# Editing a minibinder against a bacterial 4Fe-4S ferredoxin

The target was a bacterial 4Fe-4S ferredoxin.

Target sequence: MAKPILKAHKIRSDWCKGCGICVEFCPKKVLELDEFERAVAARLPDCICCRLCELRCPDLAIEVECK

Starting binder sequence: SPAEEFANKYRKFIKKINKKLEEDPKIQEAMMNFKDEIKEIKREVEEESKKEGLSDKEIKDKVMEEADEKGLLEKLQKAVS

The two are predicted to dock like this:
């Protein structure tokens, strides 16, 4: 079964307020908060391109591109 | 601020549909359409920023204000109801 390929995962740290929603609900635990309380993609190879982190971010800080 | 009001409304909406977001193709389609409209707004505001020298906060505020002005959250809510 072919799965989508991640082309880009962008987080605008200057928009991120550290709410942790994307971290809590990522099904593959790709995301973490760093020491500055900013979301980072710590395990991108595990990303399944669901795009839910992009949709859940209330500060619109995340963009995901898949093919 | 208008940007904070939009973010609060969106956060409440996401909490409400959180379980369905992963399972319901109708909701997924509506959310993808919403995302595409947000991306277009980001592009427009960023072009304006090149002409006017907007700060990151001003860009974010304008994106959220435009999304609210266009009624994107209300449109999304109707699409998933």

All structures and effects on binding described here were computed predictions, not measurements.

## 1. N18M and E22D

The predicted affinity conferred by the binder edits N18M and E22D roughly equalled that of the starting design, which remained the baseline. In helix 1, N18 had hydrogen-bonded to target R56, while E22 had formed a salt bridge with it. The shorter D22 hardly reached that arginine, but M18 made a backbone hydrogen bond to it and packed against target I21 and F25. New nonpolar contact may have offset the lost polar bonds.

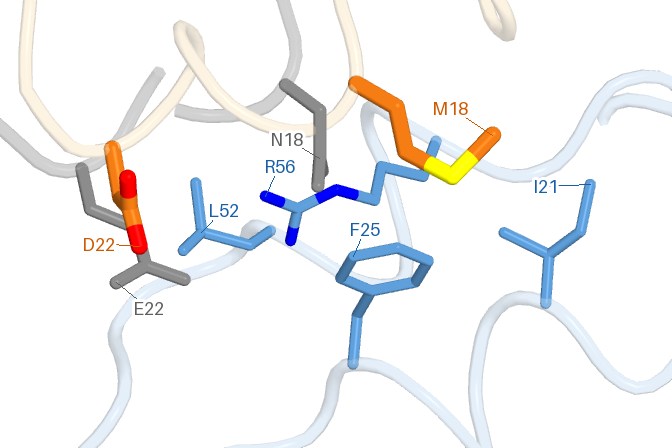
N18M and E22D near target I21, F25, L52 and R56, with old side chains gray, new ones orange and target residues blue. Only one of the repeated predictions is pictured each time, with dashes for its possible hydrogen bonds; only those that persist from model to model count as bonds in the text.

## 2. I59V

Relative to the baseline, I59V seemed to leave modelled complex formation unaffected, and it was not kept. Both side chains rested against target W15 from helix 3, suggesting that isoleucine's extra carbon was dispensable.

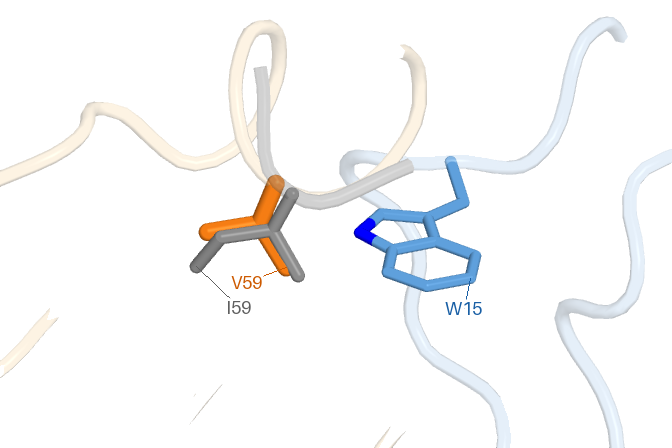
I59V beside target W15.

## 3. K42M and K75R

For the K42M and K75R candidate, the interface was predicted to bind no differently. In helix 2, methionine gave up lysine's salt bridge to target E63 and hydrogen bond to the target L60 backbone, and lay against target R12 and W15. New polar contacts from binder K35 and K39 may have compensated. Position 75, in helix 4, made no lasting contact either way. Neither edit was kept.

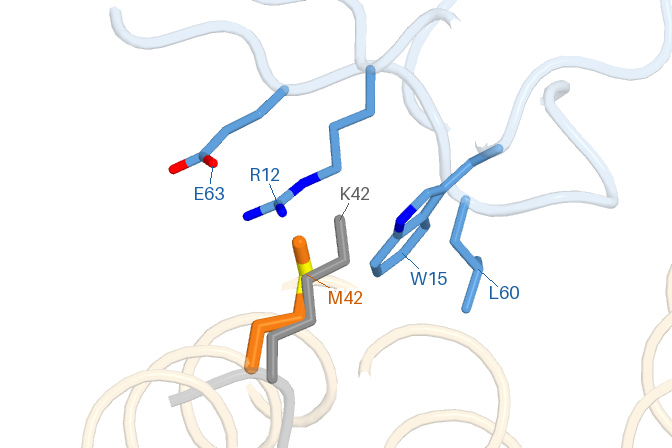
K42M among target R12, W15, L60 and E63.

## 4. K35R and E46R

The K35R and E46R candidate was predicted to bind about as well as the baseline, which stood. In helix 2, K35 had packed against target E54 and L55. Arginine added a salt bridge to target E54 and hydrogen bonds to the backbone of target E54 and I62. Meanwhile, E46R replaced a salt bridge to target R12 with two neighboring positive charges, so a gain and a loss may have cancelled.

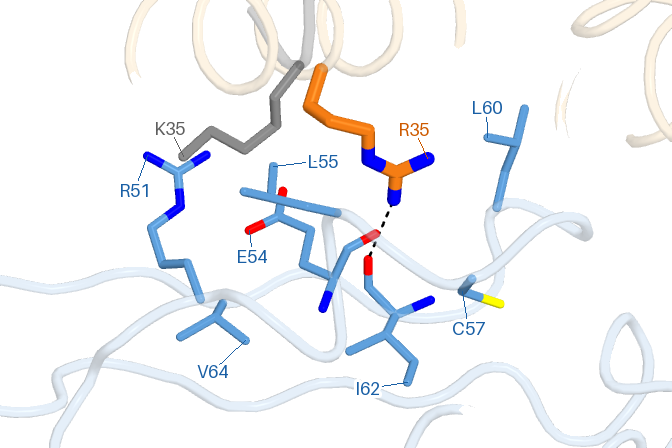
K35R with target E54, L55, L60 and I62.

## 5. M64Q

With M64Q, the binder was expected to bind much as before, and the edit was set aside. In helix 3, methionine's packing against target D59 and L60 gave way to a hydrogen bond from glutamine to the target P58 backbone, apparently an even trade.

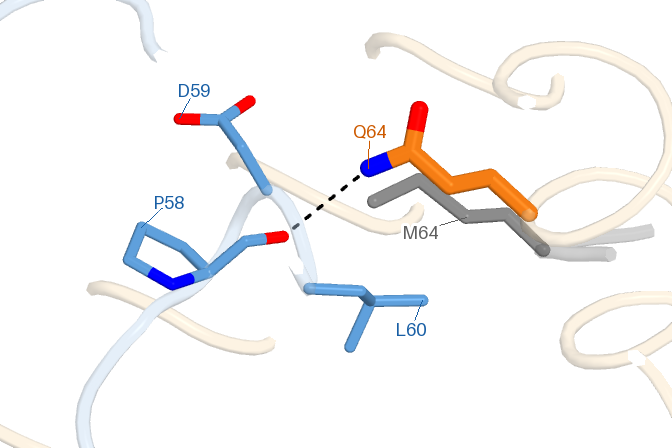
M64Q near target P58, D59 and L60.

## 6. A7H and K35R

Due to A7H and K35R, the predicted interaction was reinforced, and this candidate became the baseline. In helix 1, A7 had touched only target P58, whereas the larger, polar histidine also hydrogen-bonded to target D59. Binder R35 again reached the charge of target E54 and the backbone of target I62, as suits a side chain with several hydrogen-bond donors. Neither edit was tested alone, so the credit belonged to the pair.

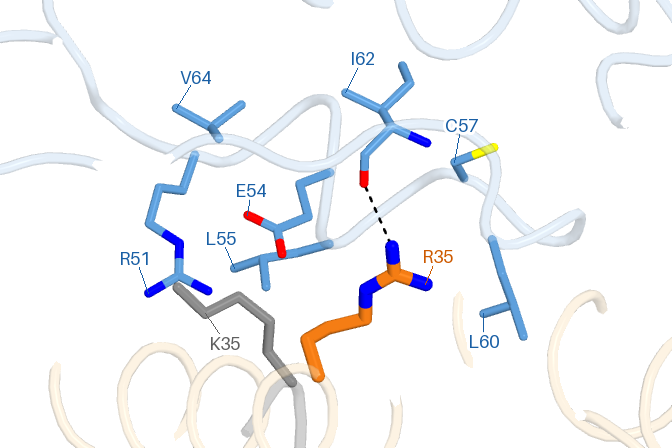
K35R among target E54, L55, L60 and I62.

## 7. N18T

The computed affinity conferred by N18T about matched that of the baseline, so N18 stayed. Threonine preserved both of asparagine's hydrogen bonds with target R56, suggesting that a hydroxyl could stand in for the amide in this setting.

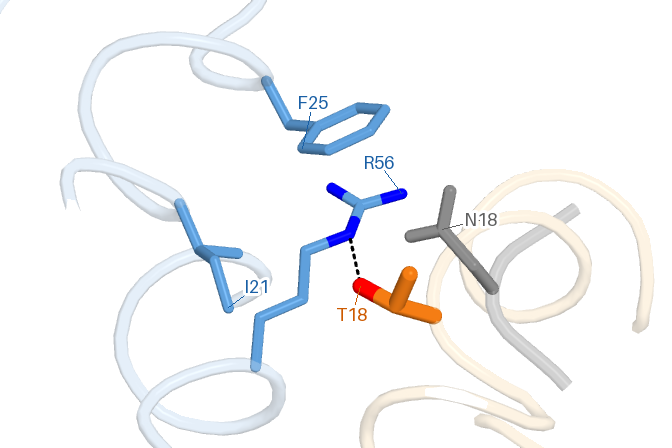
N18T near target I21, F25 and R56.

## 8. Y10L

Relative to the baseline, Y10L was predicted to favor complex formation, and it was carried forward. In helix 1, tyrosine had hydrogen-bonded to the target L55 backbone and lain against target P58 and L60. Leucine kept only the L60 contact, while binder H7 gained a hydrogen bond to the target P58 backbone. A smaller hydrophobic side chain may have let the helix settle better against this target loop.

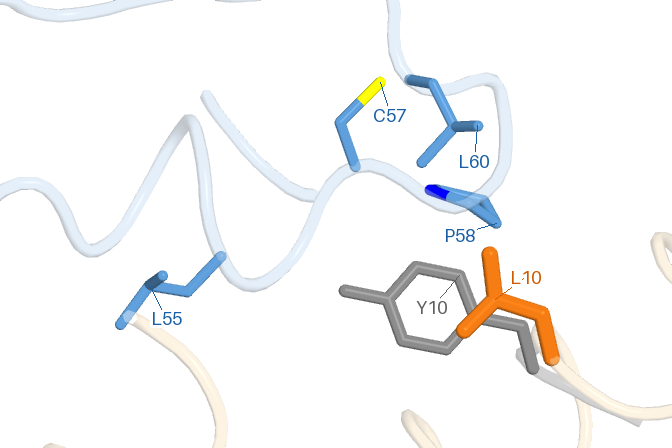
Y10L beside target L55, C57, P58 and L60.

## 9. N18T

For N18T, now made alongside L10, the interface was predicted to bind worse, and the edit was dropped. Threonine again held both hydrogen bonds with target R56 and also touched target F25, but binder E22, M32 and K39 lost packing against target R56, R51 and E63, respectively. The contrast with candidate 7 suggested that an edit's effect can depend on the surrounding sequence.

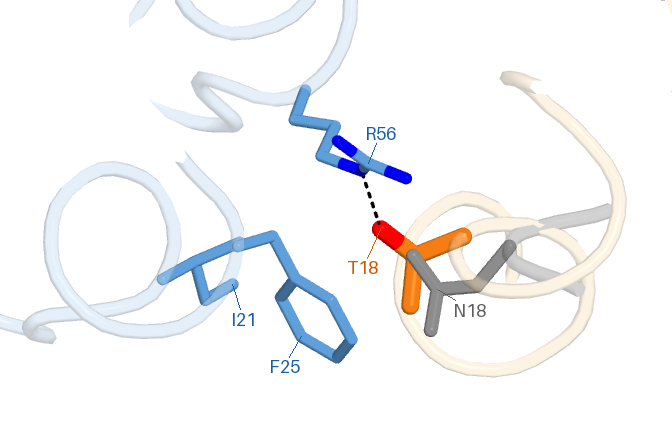
N18T with target I21, F25 and R56.

## 10. N18T and E22T

The N18T and E22T candidate bound worse in the prediction and was discarded. Binder T18 behaved as in candidate 9. T22 hydrogen-bonded to target R56 but lacked glutamate's salt bridge and its packing against target L52. Since N18T alone had already been unfavorable, the cost of E22T remained uncertain.

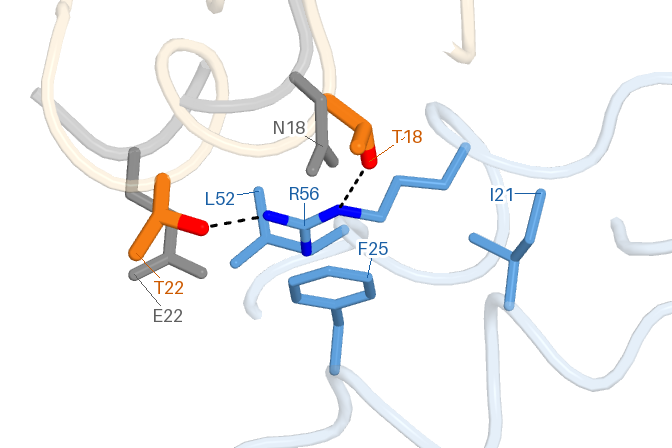
N18T and E22T near target I21, F25, L52 and R56.

## 11. E22K

With E22K, the binder was expected to bind far less avidly, so E22 stayed. Lysine only grazed target R56, losing both the salt bridge and the contact with target L52. Candidates 1 and 10 had lost that bridge at less cost, so placing a positive charge near the arginine probably added to the penalty.

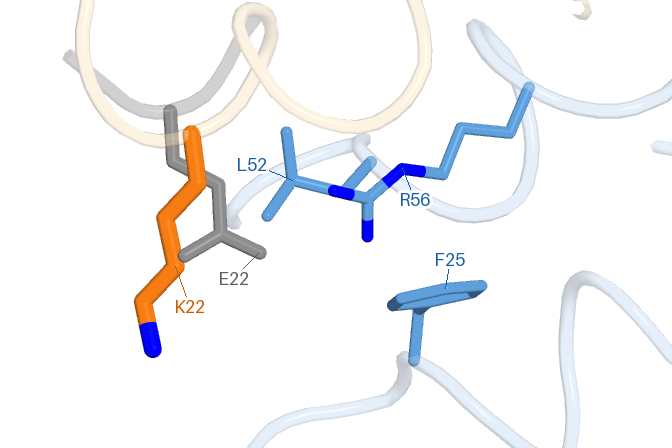
E22K near target F25, L52 and R56.

## 12. I14Y and K39Y

Due to I14Y and K39Y, the modelled interaction was undermined, and neither was kept. In helix 1, Y14 retained isoleucine's contacts with target R56 and P58 and added target C57. In helix 2, Y39 lost lysine's contact with target E63. Binder L21 and E22 also parted from target L52, perhaps because the bulkier Y14 shifted their helix, although either edit could have been responsible.

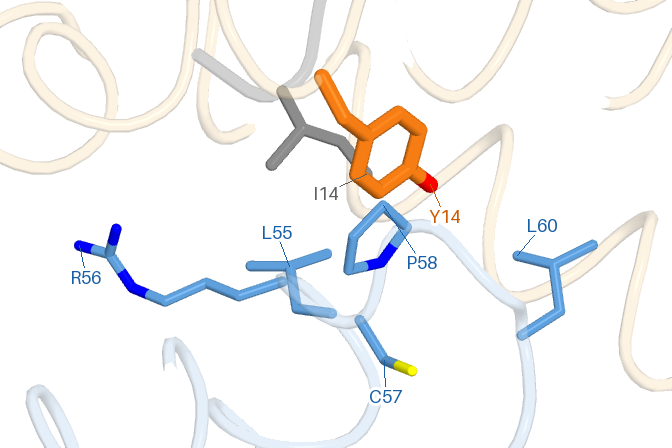
I14Y beside target R56, C57 and P58.

## 13. I14G and K60H

The predicted affinity conferred by I14G and K60H trailed that of the baseline, which stood. Glycine, with no side chain, lost the packing against target R56 and P58. In helix 3, H60 still touched target W15 and bonded to the target D59 backbone, but lacked lysine's salt bridge to D59 and hydrogen bond to the W15 backbone. Losses at either position could have mattered.

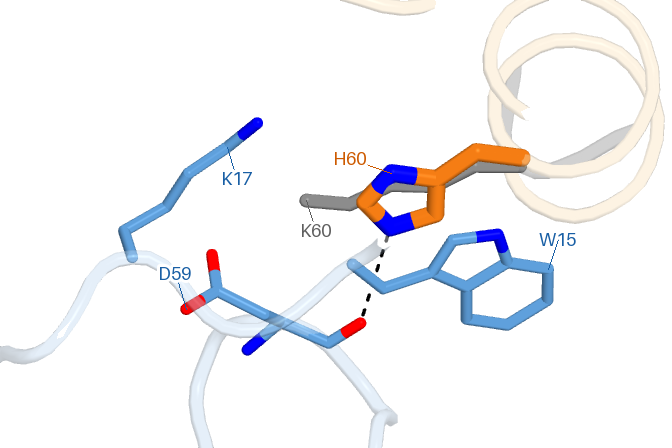
K60H near target W15, K17 and D59.

## 14. N18S

Relative to the baseline, N18S was predicted to disfavor complex formation strongly, and it was rejected. Serine kept only the backbone hydrogen bond with target R56. It was plausibly too short either to make the second bond, as asparagine and threonine had, or to compensate through packing, as methionine may have done.

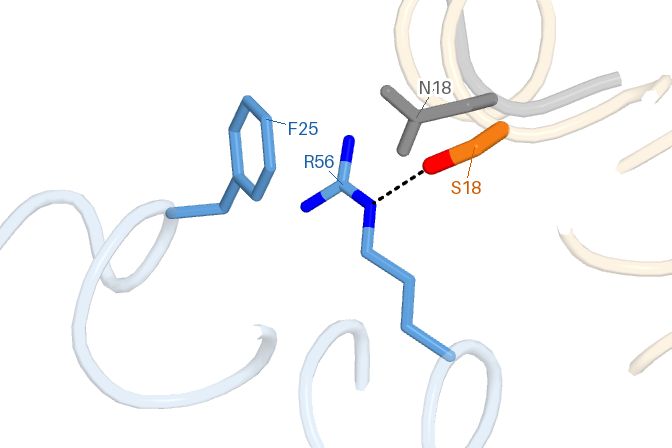
N18S beside target F25 and R56.

## 15. K42Y

For the K42Y candidate, the modelled interface bound worse, so K42 stayed. Tyrosine hydrogen-bonded to target R12 but surrendered lysine's bonds to target E63 and the target L60 backbone. Methionine had lost those too in candidate 3, without a net penalty. The difference may have been disruption by the bulky ring: binder E46 lost its salt bridge to target R12, and binder I59 its contact with target W15.

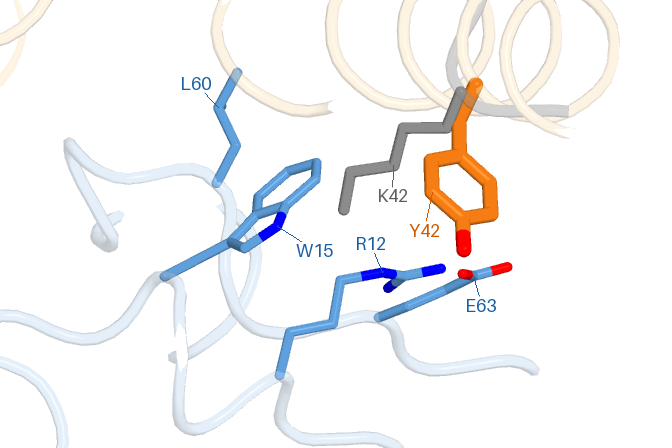
K42Y among target R12, W15, L60 and E63.

## 16. I14A and K60L

The I14A and K60L candidate was predicted to bind far worse and was discarded. Alanine reached target P58 but no longer target R56. Leucine lay against target W15 but made none of lysine's polar bonds. Histidine had retained a polar link to target D59 in candidate 13, which might explain the milder loss there, though neither pair separated the two positions.

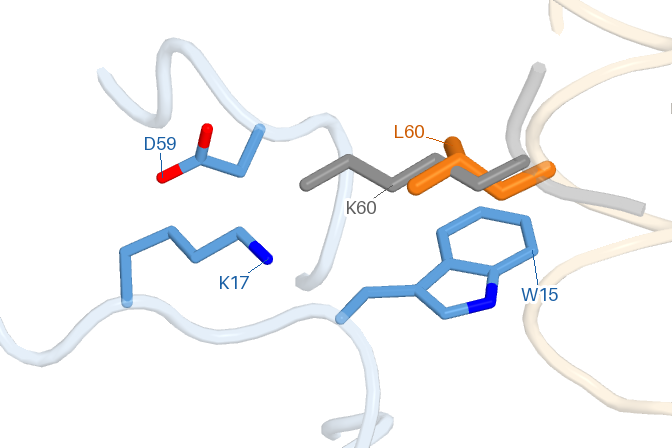
K60L near target W15, K17 and D59.

## 17. E40P and D56P

With E40P and D56P, the binder was expected to bind more avidly, and both edits were kept. Position 40, in helix 2, had no persistent target contact before or after. In helix 3, D56 had formed a salt bridge with target R12 but sat near the like charge of target D14. Proline removed both interactions while preserving packing against D14 and a backbone hydrogen bond to target W15. Binder R43 also gained a salt bridge to target E63. Relief of repulsion or reshaping by the rigid prolines may have helped, but neither edit was isolated.

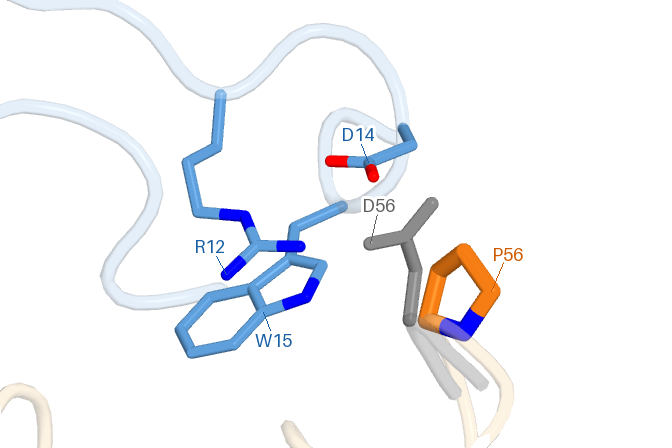
D56P beside target R12, D14 and W15.

## The final design and what the target favors

Candidate 17 was the best overall. It carried A7H, Y10L, K35R, E40P and D56P and was predicted to bind far better than the start, with a confidently modelled interface.

Final binder sequence: SPAEEFHNKLRKFIKKINKKLEEDPKIQEAMMNFRDEIKPIKREVEEESKKEGLSPKEIKDKVMEEADEKGLLEKLQKAVS

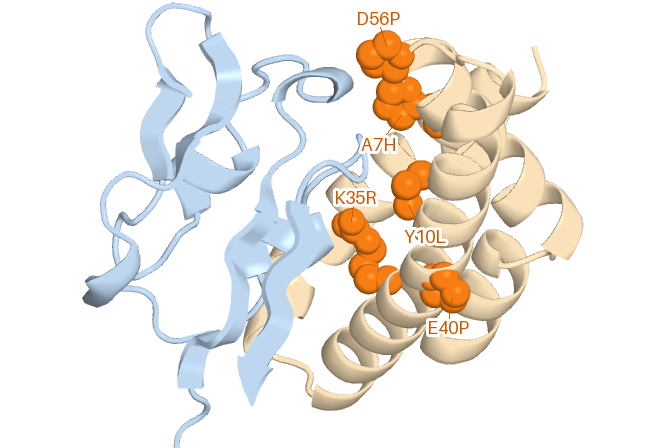
The final complex, with the target pale blue, the binder pale orange and side chains that differ from the start as orange spheres.

In binder helix 1, the predictions favored leucine at 10 against target L60, and asparagine at 18 and glutamate at 22 to engage target R56. Paired edits also supported histidine at 7 near target D59 and isoleucine at 14 against target R56 and P58.

In helices 2 and 3, the favored design placed arginine at 35 against the target backbone, lysines at 42 and 60 opposite target E63 and D59, and hydrophobic residues at 59 and 63 against target W15. Prolines at 40 and 56 were favored together, a result particular to this binder, since proline usually disrupts helices.

The predictions argued against lysine at 22, serine at 18, threonine at 18 once L10 was present, and tyrosine at 42. They also disfavored paired tyrosines at 14 and 39, and shrinking residue 14 while replacing the lysine at 60.